Tuning a nanobody against a Rhodobacterales UPF0102 protein

The starting design is a nanobody of 115 residues, and the modelling cannot say with confidence how it sits on its target, the UPF0102 protein SAMN05421666_0600 from Rhodobacterales. Every structure and binding effect here is computed rather than measured.

The target sequence: MTQMLDFRNVPHASAATPAPARRDRGKRAYNSGLAAEERAVALYTAAGLRLLETRWRGKSGEIDLILADGEEVVFAEVKQARDHDAAIASLRPAQMRRIHVAGAEYLAHCPKGQLTDVRFDLAVVDGAGRCDILEGFFSHF

The starting nanobody: QLQLVESGGGLVQAGGSMRLSCAASRNSGILLMGWHRQAPGKQRELVAKIVKDITIYADSVKGRFTISRDNTKNTVYLQMNSLKVEDTAVYYCAADVRGRTRPYWGQGTQVTVSS

This is the structural model for those sequences.
């Protein structure tokens, strides 16, 4: 049994805010981003994680997904890209730093504060809608 | 407890090649593994890391170094080609493990590139 999350055929998470669907060009891009996040949430929740926040805004930046895996808090960035290489290239060092700082800011809400076990994941959703979770991709190095 | 054992370091001439190995004592819970290096008087820096089959390299080694993994042996390799004197450093294997706030580190292996 691998420790990596797999694609699942799971219903949408109820936390997603539906987008108005009247203008296809702009709405396709927006809906594509929401669909990617929903695919990642479905994989996480099927694996037993609990969704805590979507698009959480801290002073230092926004975090796409925040989840609980027992007492571990997972901060996930979701990238929609044709493949893993493109997704990784789009996750720039400055963005990784901002997500880390925002994550530390979020931990003030957690019972163990900064002592909370955390990890930082990269979720890649390709053009076919396949989602692959790179667990711990930018946790420490 | 996870133990990481590096091997393969030593002395090599500039332009040469060397392969480092890092054996992990167990595989459970490892999220990613990587190689860092520390030259005298410098801070430790990432050289390469591998998550699943995805590889990431520092700009200074891209195209010259290759990280790979043998899941059957819980071993990660660093193939270093076209070595330069500035690659001289102690090379450390590192692993991120689920539920840990700090990575595990090996003891390090010296790589010395002579001109």
């Amino acid at each position: 049994m691998t420790q990596m999350l797999d694609f699942r055929n799971v219903p949408h998470a109820s936390a997603a805010t539906p987008a108005p669907a009247r203008r296809d060009r702009g709405k396709r891009a927006y809906n594509s981003g929401l669909a990617a996040e929903e695919r990642a949430v479905a994989l996480y929740t099927a694996a037993g994680l609990r969704l805590l926040e979507t698009r959480w805004r801290g002073k230092s930046g926004e975090i796409d997904l925040i989840l609980a895996d027992g007492e571990e808090v997972v901060f996930a960035e979701v990238k929609q890209a044709r493949d893993h290489d493109a997704a990784i290239a789009s996750l720039r060092p400055a963005q990784m730093r901002r997500i880390h700082v925002a994550g530390a800011e979020y931990l003030a809400h957690c019972p163990k504060g900064q002592l909370t076990d955390v990890r930082f994941d990269l979720a890649v959703v390709d053009g076919a809608g396949r989602c692959d979770i790179l667990e711990g991709f930018f946790s420490h190095f | 407890q996870l133990q990481l054992v590096e091997s393969g370091g030593g002395l090599v001439q500039a332009g040469g090649s060397m392969r480092l190995s890092c054996a992990a004592s167990r595989n459970s819970g490892i999220l990613l593994m990587g190689w860092h290096r520390q030259a005298p008087g410098k801070q430790r820096e990432l050289v390469a890391k591998i998550v699943k089959d995805i590889t990431i390299y520092a700009d200074s080694v891209k195209g010259r170094f290759t990280i790979s993994r043998d899941n059957t042996k819980n071993t990660v390799y660093l193939q270093m080609n076209s070595l330069k004197v500035e690659d001289t450093a102690v090379y450390y294997c590192a692993a991120d493990v689920r539920g840990r706030t700090r990575p595990y580190w090996g003891q390090g292996t010296q790589v010395t590139v002579s001109s």

Residues are numbered sequentially along each chain, without an antibody scheme, and CDR1, CDR2 and CDR3 are the nanobody's binding loops. Each step makes one swap in the working design, meaning the best design so far.

We begin in CDR2, where the binder's I54 has no established partner. Is I54->N predicted to help, hurt or make no difference? It hurts, and the variant's placement is just as uncertain. Asparagine puts a polar amide where a greasy branch was, so this position may prefer a hydrophobic side chain.

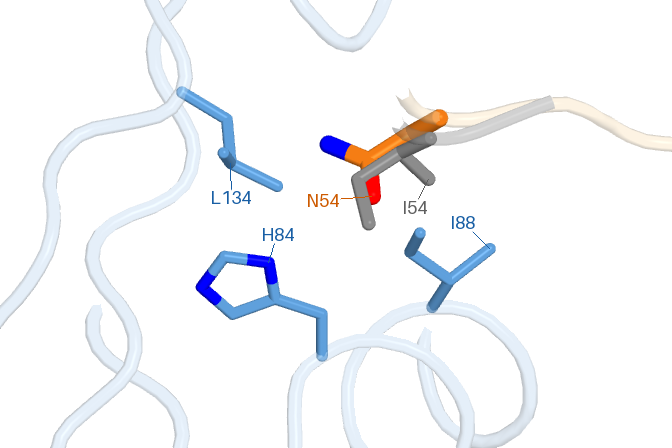
I54->N with target H84, I88 and L134, showing the old side chain in gray, the new one in orange and target residues in blue. In every panel, a dashed line is a polar contact in that particular model; some don't hold up in repeat predictions, and the text doesn't count them.

The binder's R98, in CDR3, also lacks reliable contacts. How does R98->W compare with the working design in predicted affinity? It falls short. No clear pose emerges, so it is only a guess that a flexible positive side chain suits this spot better than a bulky ring.

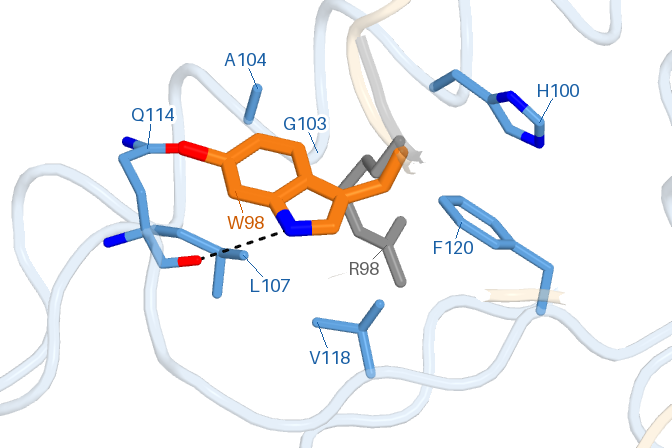
R98->W, overlaid, with target H100, L107, V118 and F120.

Back in CDR2, the partners of the binder's K52 are unknown. With K52->H, would the nanobody be expected to hold on more firmly? No, less firmly. Its position stays unresolved. Histidine is shorter than lysine and mostly uncharged, so lost reach or charge could be responsible.

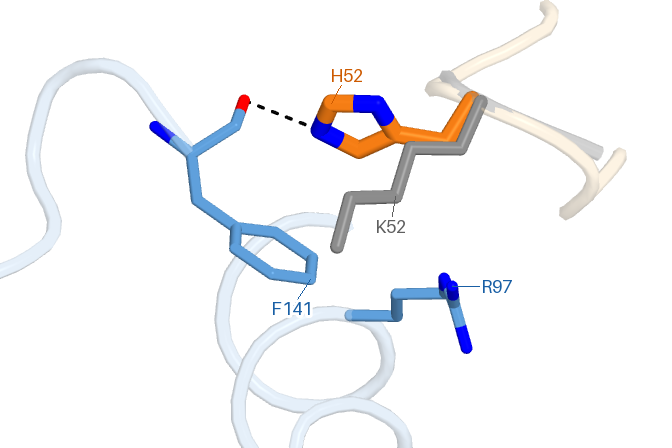
K52->H, overlaid, with target R97 and F141.

The binder's K49 is another CDR2 lysine that cannot be placed against the target. Does K49->S represent an improvement in predicted binding? No, a regression. There are no dependable contacts to explain it, though serine gives up both a long chain and a positive tip.

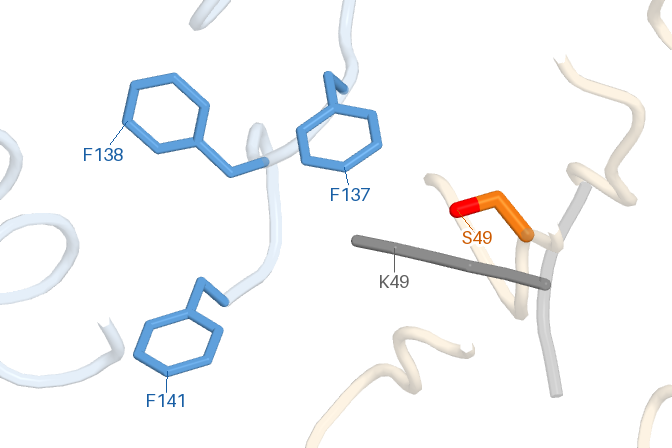
K49->S with target F137, F138 and F141.

Next comes the binder's V51, in the same loop and likewise without a known partner. Is modelled binding better after V51->G, or not? It is essentially unchanged, and valine stays. Removing the side chain costs little, but with neither design clearly docked, that says little about its role.

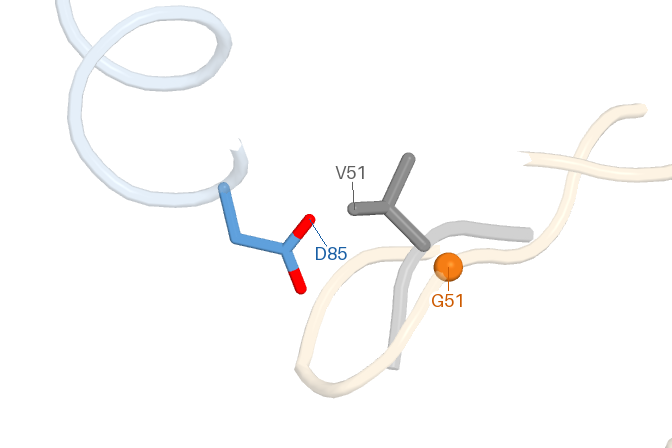
V51->G, overlaid, with target D85.

We return to the binder's I54 in CDR2, its contacts still undefined. Is I54->Q tolerated without loss of predicted affinity? No, affinity is lost, and the pose remains doubtful. Glutamine reaches farther than asparagine yet also loses, which hints that polarity is the shared problem.

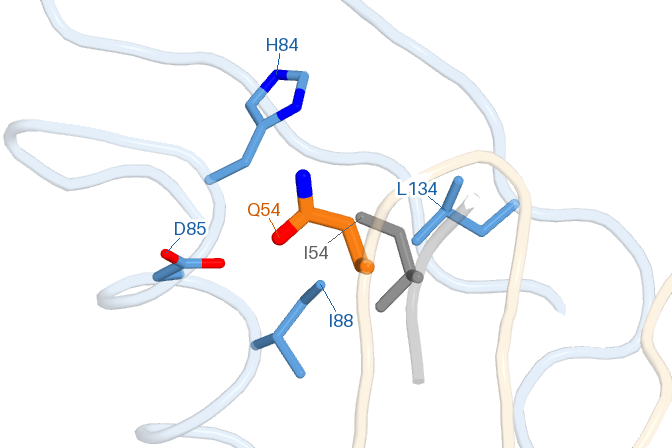
I54->Q with target H84, D85, I88 and L134.

Methionine offers roughly the length of the binder's unplaced K49 without its charge. Does K49->M help predicted binding, hurt it or leave it alone? It hurts. The nanobody still has no settled position, but taken with serine, this suggests that the lysine's amino group matters.

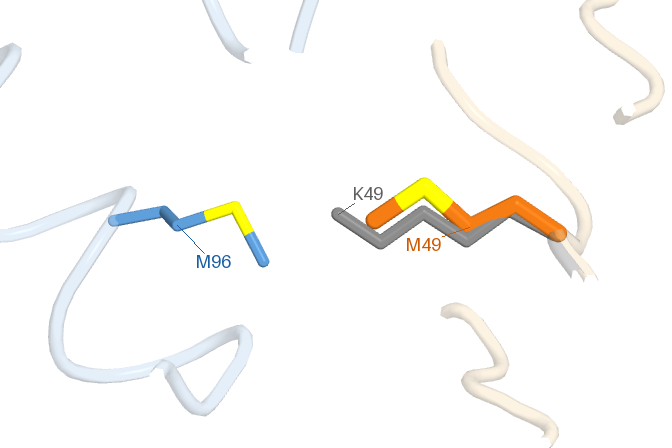
K49->M, overlaid, with target M96.

In CDR3, the binder's R98 still has no identifiable partner. Where does R98->Y stand against the working design in computed affinity? Below it, again without a trustworthy pose. Tyrosine and tryptophan both remove a positive charge and add a rigid ring, and either change could be the cost.

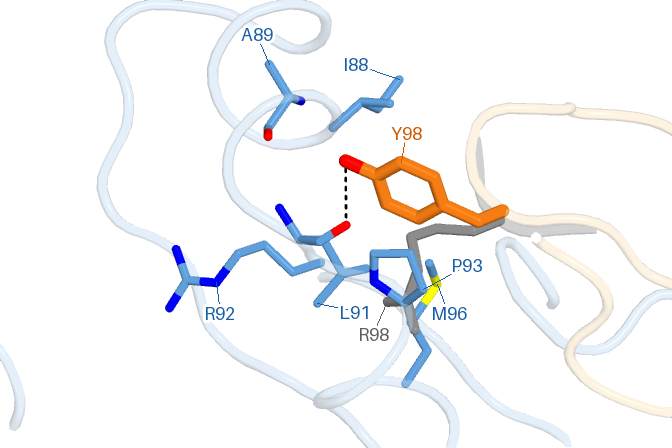
R98->Y, overlaid, with target I88, L91, R92 and M96.

What the binder's V51 touches from CDR2 remains open. Would V51->E give a firmer predicted grip? No, a weaker one. No reliable contacts show why. Since glycine is tolerated here, the added negative charge or bulk is a likelier cause than the loss of valine.

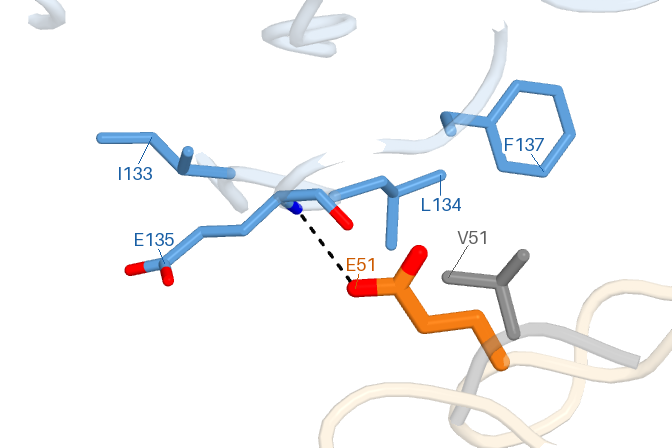
V51->E with target I133, L134, E135 and F137.

Over in CDR1, the binder's L31 has no assigned contacts either. Does L31->F improve modelled binding? No, it sets binding back, and the starting sequence remains the working design. Both residues are hydrophobic, so the ring's size or shape may be at fault, although the pose is too uncertain to tell.

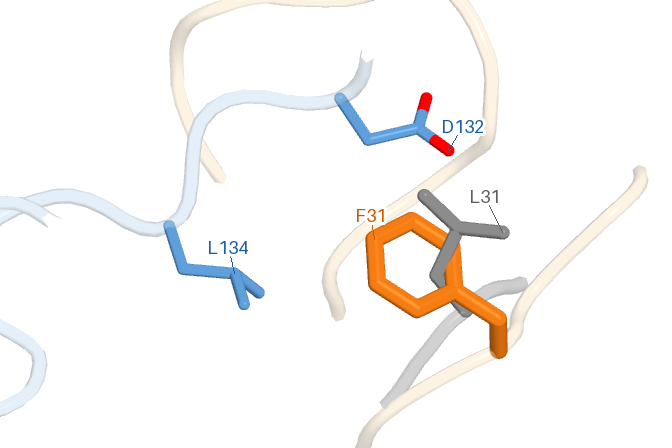
L31->F, overlaid, with target D132 and L134.

The binder's I56 lies in CDR2, with no defined partner, and valine would shorten it by one carbon. Is predicted binding better after I56->V? Yes, far better, and the swap joins the working design.

The nanobody now takes a definite pose, with V56 resting against the target's helix residue I88 and loop residue F137. Valine keeps isoleucine's branched, water-avoiding character, which suits those partners. Perhaps the smaller side chain lets CDR2 settle closer, though there is no reliable earlier pose in which to see a clash.

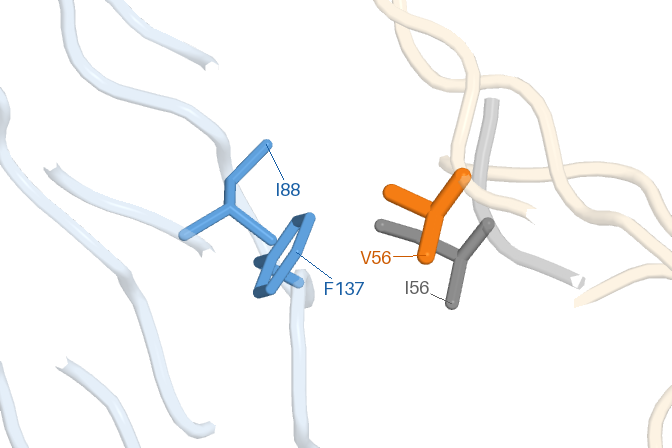
I56->V with target I88 and F137.

In this pose, the binder's D96 in CDR3 lies against target H140. Is the charge reversal D96->R tolerated without loss of predicted affinity? Yes, and affinity even improves greatly, so arginine is carried forward.

R96 leans on target S139, and its neighbours find new partners. The backbone of binder T101 hydrogen bonds to target D117, its side chain bonds to the backbone of target V118, and binder P103 meets target F141. In exchange, T101 and P103 let go of target H140, and binder V56 leaves target I88. The gain plausibly comes from this reseating of CDR3. A positive residue may also suit a loop lying near the acidic D117, though R96 shows no salt bridge.

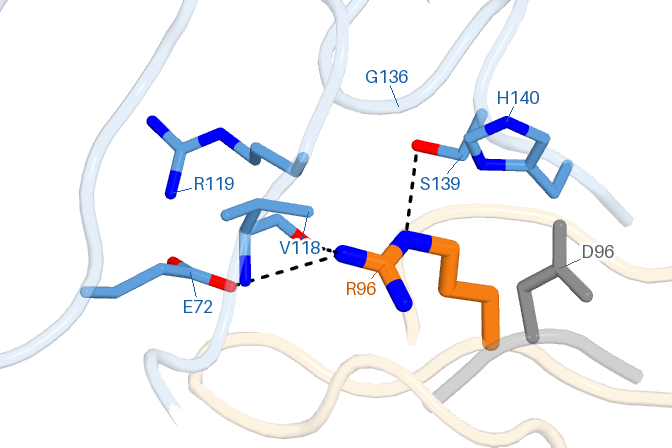
D96->R with target E72, V118, S139 and H140.

The binder's R96 now sits against target S139. Is R96->S expected to be helpful, harmful or neutral? Very harmful. Serine only grazes target H140, and binder P103 loses target F141. Binder L32 gains target F137, while older contacts return: binder V56 with target I88, and the backbone of binder T101 with target H140. This partial reversal suggests that arginine supports the better arrangement, and that simply removing aspartate's negative charge is not enough.

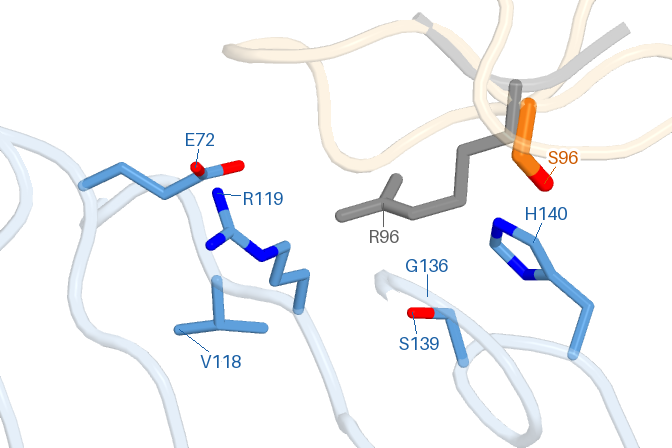
R96->S with target E72, V118, S139 and H140.

In CDR2, the binder's K49 now lies along target F137 and hydrogen bonds to its backbone. How does K49->V compare with the working design in predicted affinity? It falls far short, and the nanobody loses its definite pose. Valine is short and its side chain cannot donate that bond. Methionine lacks a donor too, and serine lacks the reach, so all these losses fit a need for a long side chain with a bonding tip.

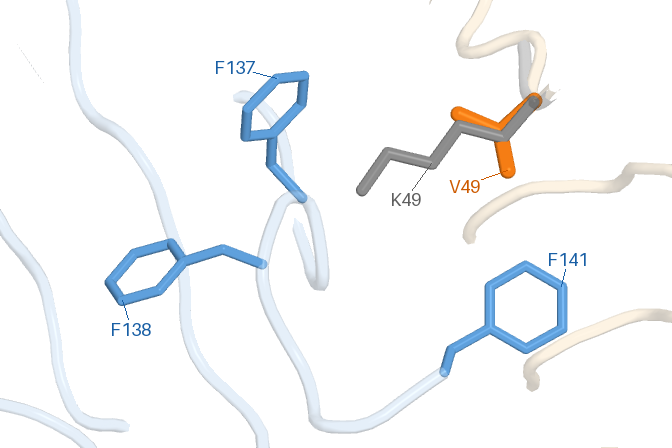
K49->V, overlaid, with target F137, F138 and F141.

The binder's P103, late in CDR3, touches the ring of target F141. With P103->L, would the nanobody be expected to hold on more firmly? Yes, more firmly, and leucine enters the working design.

L103 keeps the contact with target F141, and the binder's K49 and framework residue L46 now press against that residue as well. Leucine extends farther than proline and frees the backbone from proline's ring. Either feature could help the target's phenylalanine nestle into a more complete hydrophobic pocket.

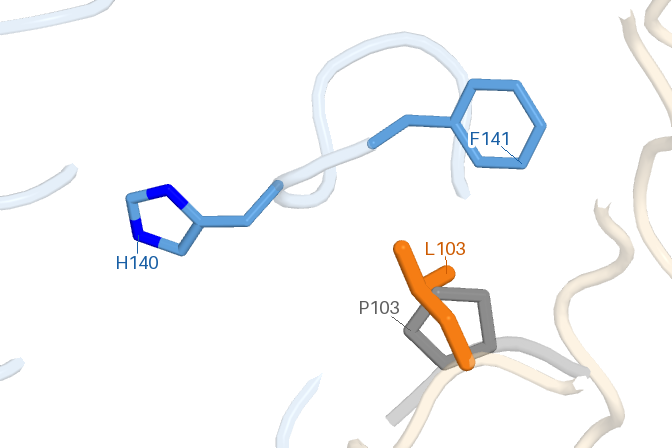
P103->L with target H140 and F141.

The binder's M33, in CDR1, only brushes target F141. Does M33->L represent an improvement in computed binding? No, it is about the same, so methionine stays. Leucine makes a similarly faint contact, as might be expected from a conservative swap at a pocket's edge. Binder R96 gains a hydrogen bond to the backbone of target V118 and a contact with target F141, a reminder that added contacts need not bring a better outcome.

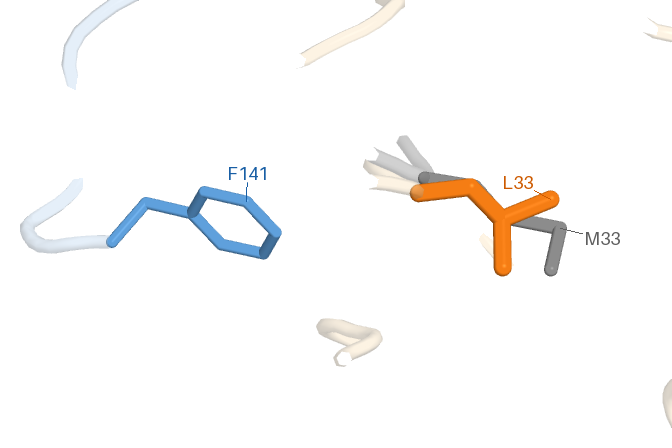
M33->L with target F141.

In the working design, the binder's R96 rests on target S139 and hydrogen bonds to the backbone of target H140. Is predicted binding better after R96->Y, or not? It is far worse, and the variant can no longer be placed reliably. Tyrosine is large and can donate a hydrogen bond, but it apparently cannot stand in for arginine's flexible chain and charged tip.

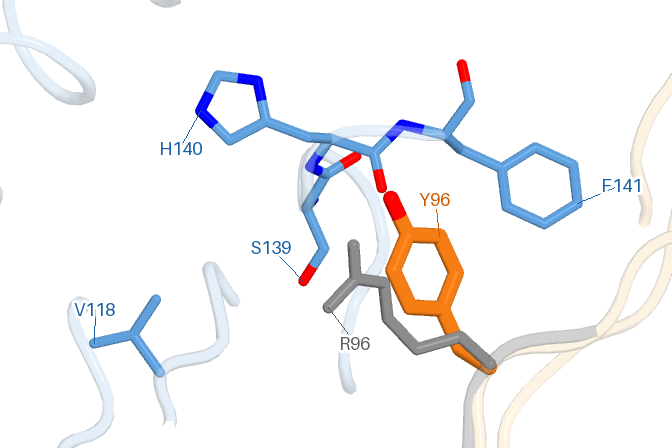
R96->Y, overlaid, with target V118, S139, H140 and F141.

Asparagine would put a small amide where the binder's R96 meets target S139 and the H140 backbone. Is R96->N tolerated without loss of modelled affinity? No, much is lost, and the pose becomes uncertain. With aspartate, serine, tyrosine and asparagine all well behind arginine, the likeliest reading is that this position needs reach and positive charge, although these swaps do not separate the two.

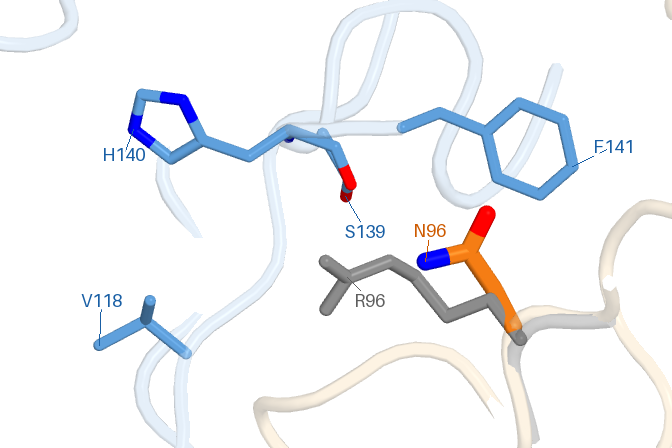
R96->N, overlaid, with target V118, S139, H140 and F141.

The best design overall is I56->V + D96->R + P103->L. It is predicted to bind far better than the starting nanobody, and its interface is modelled with confidence.

Its sequence: QLQLVESGGGLVQAGGSMRLSCAASRNSGILLMGWHRQAPGKQRELVAKIVKDITVYADSVKGRFTISRDNTKNTVYLQMNSLKVEDTAVYYCAARVRGRTRLYWGQGTQVTVSS

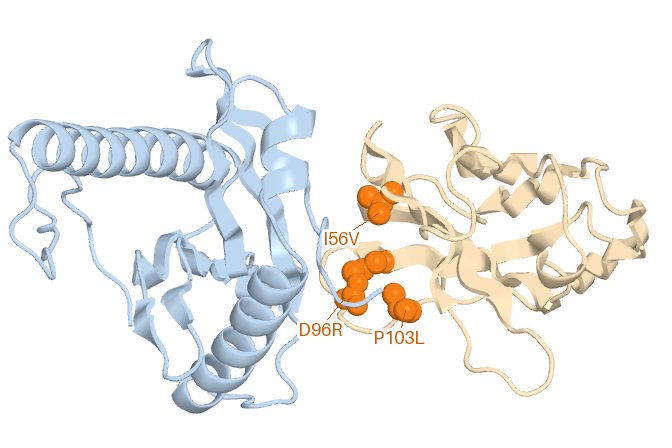
The whole final complex, with the target in pale blue, the binder in pale orange and the side chains that differ from the start as orange spheres.

So what does this target want? The predictions favor a binder that wraps the target's terminal loop, from E135 to F141. Target F141 is surrounded by the binder's L32, H36, L46, K49, A94 and L103, so framework and loops together form a largely hydrophobic pocket, with leucine preferred to proline at 103. Nearby, binder V51, I54 and V56 cover the greasy patch formed by target I88, L134 and F137. Valine is strongly preferred to isoleucine at 56.

They also favor long, positive side chains that reach the target's backbone: binder K49 to target F137, and binder R96 to target H140. Salt bridges join binder K52 to target D132 and binder R98 to target E135, although R98 also lies near the like-charged target R119. Small CDR3 residues add hydrogen bonds, from binder G99 to target E72 and from binder T101 to target D117 and V118.

On the binder, the predictions argue most strongly against replacing R96 or K49. With less structural support, because those swaps come before a clear pose, they also discourage amides at 54, glutamate at 51, histidine at 52 and aromatic rings at 31 or 98.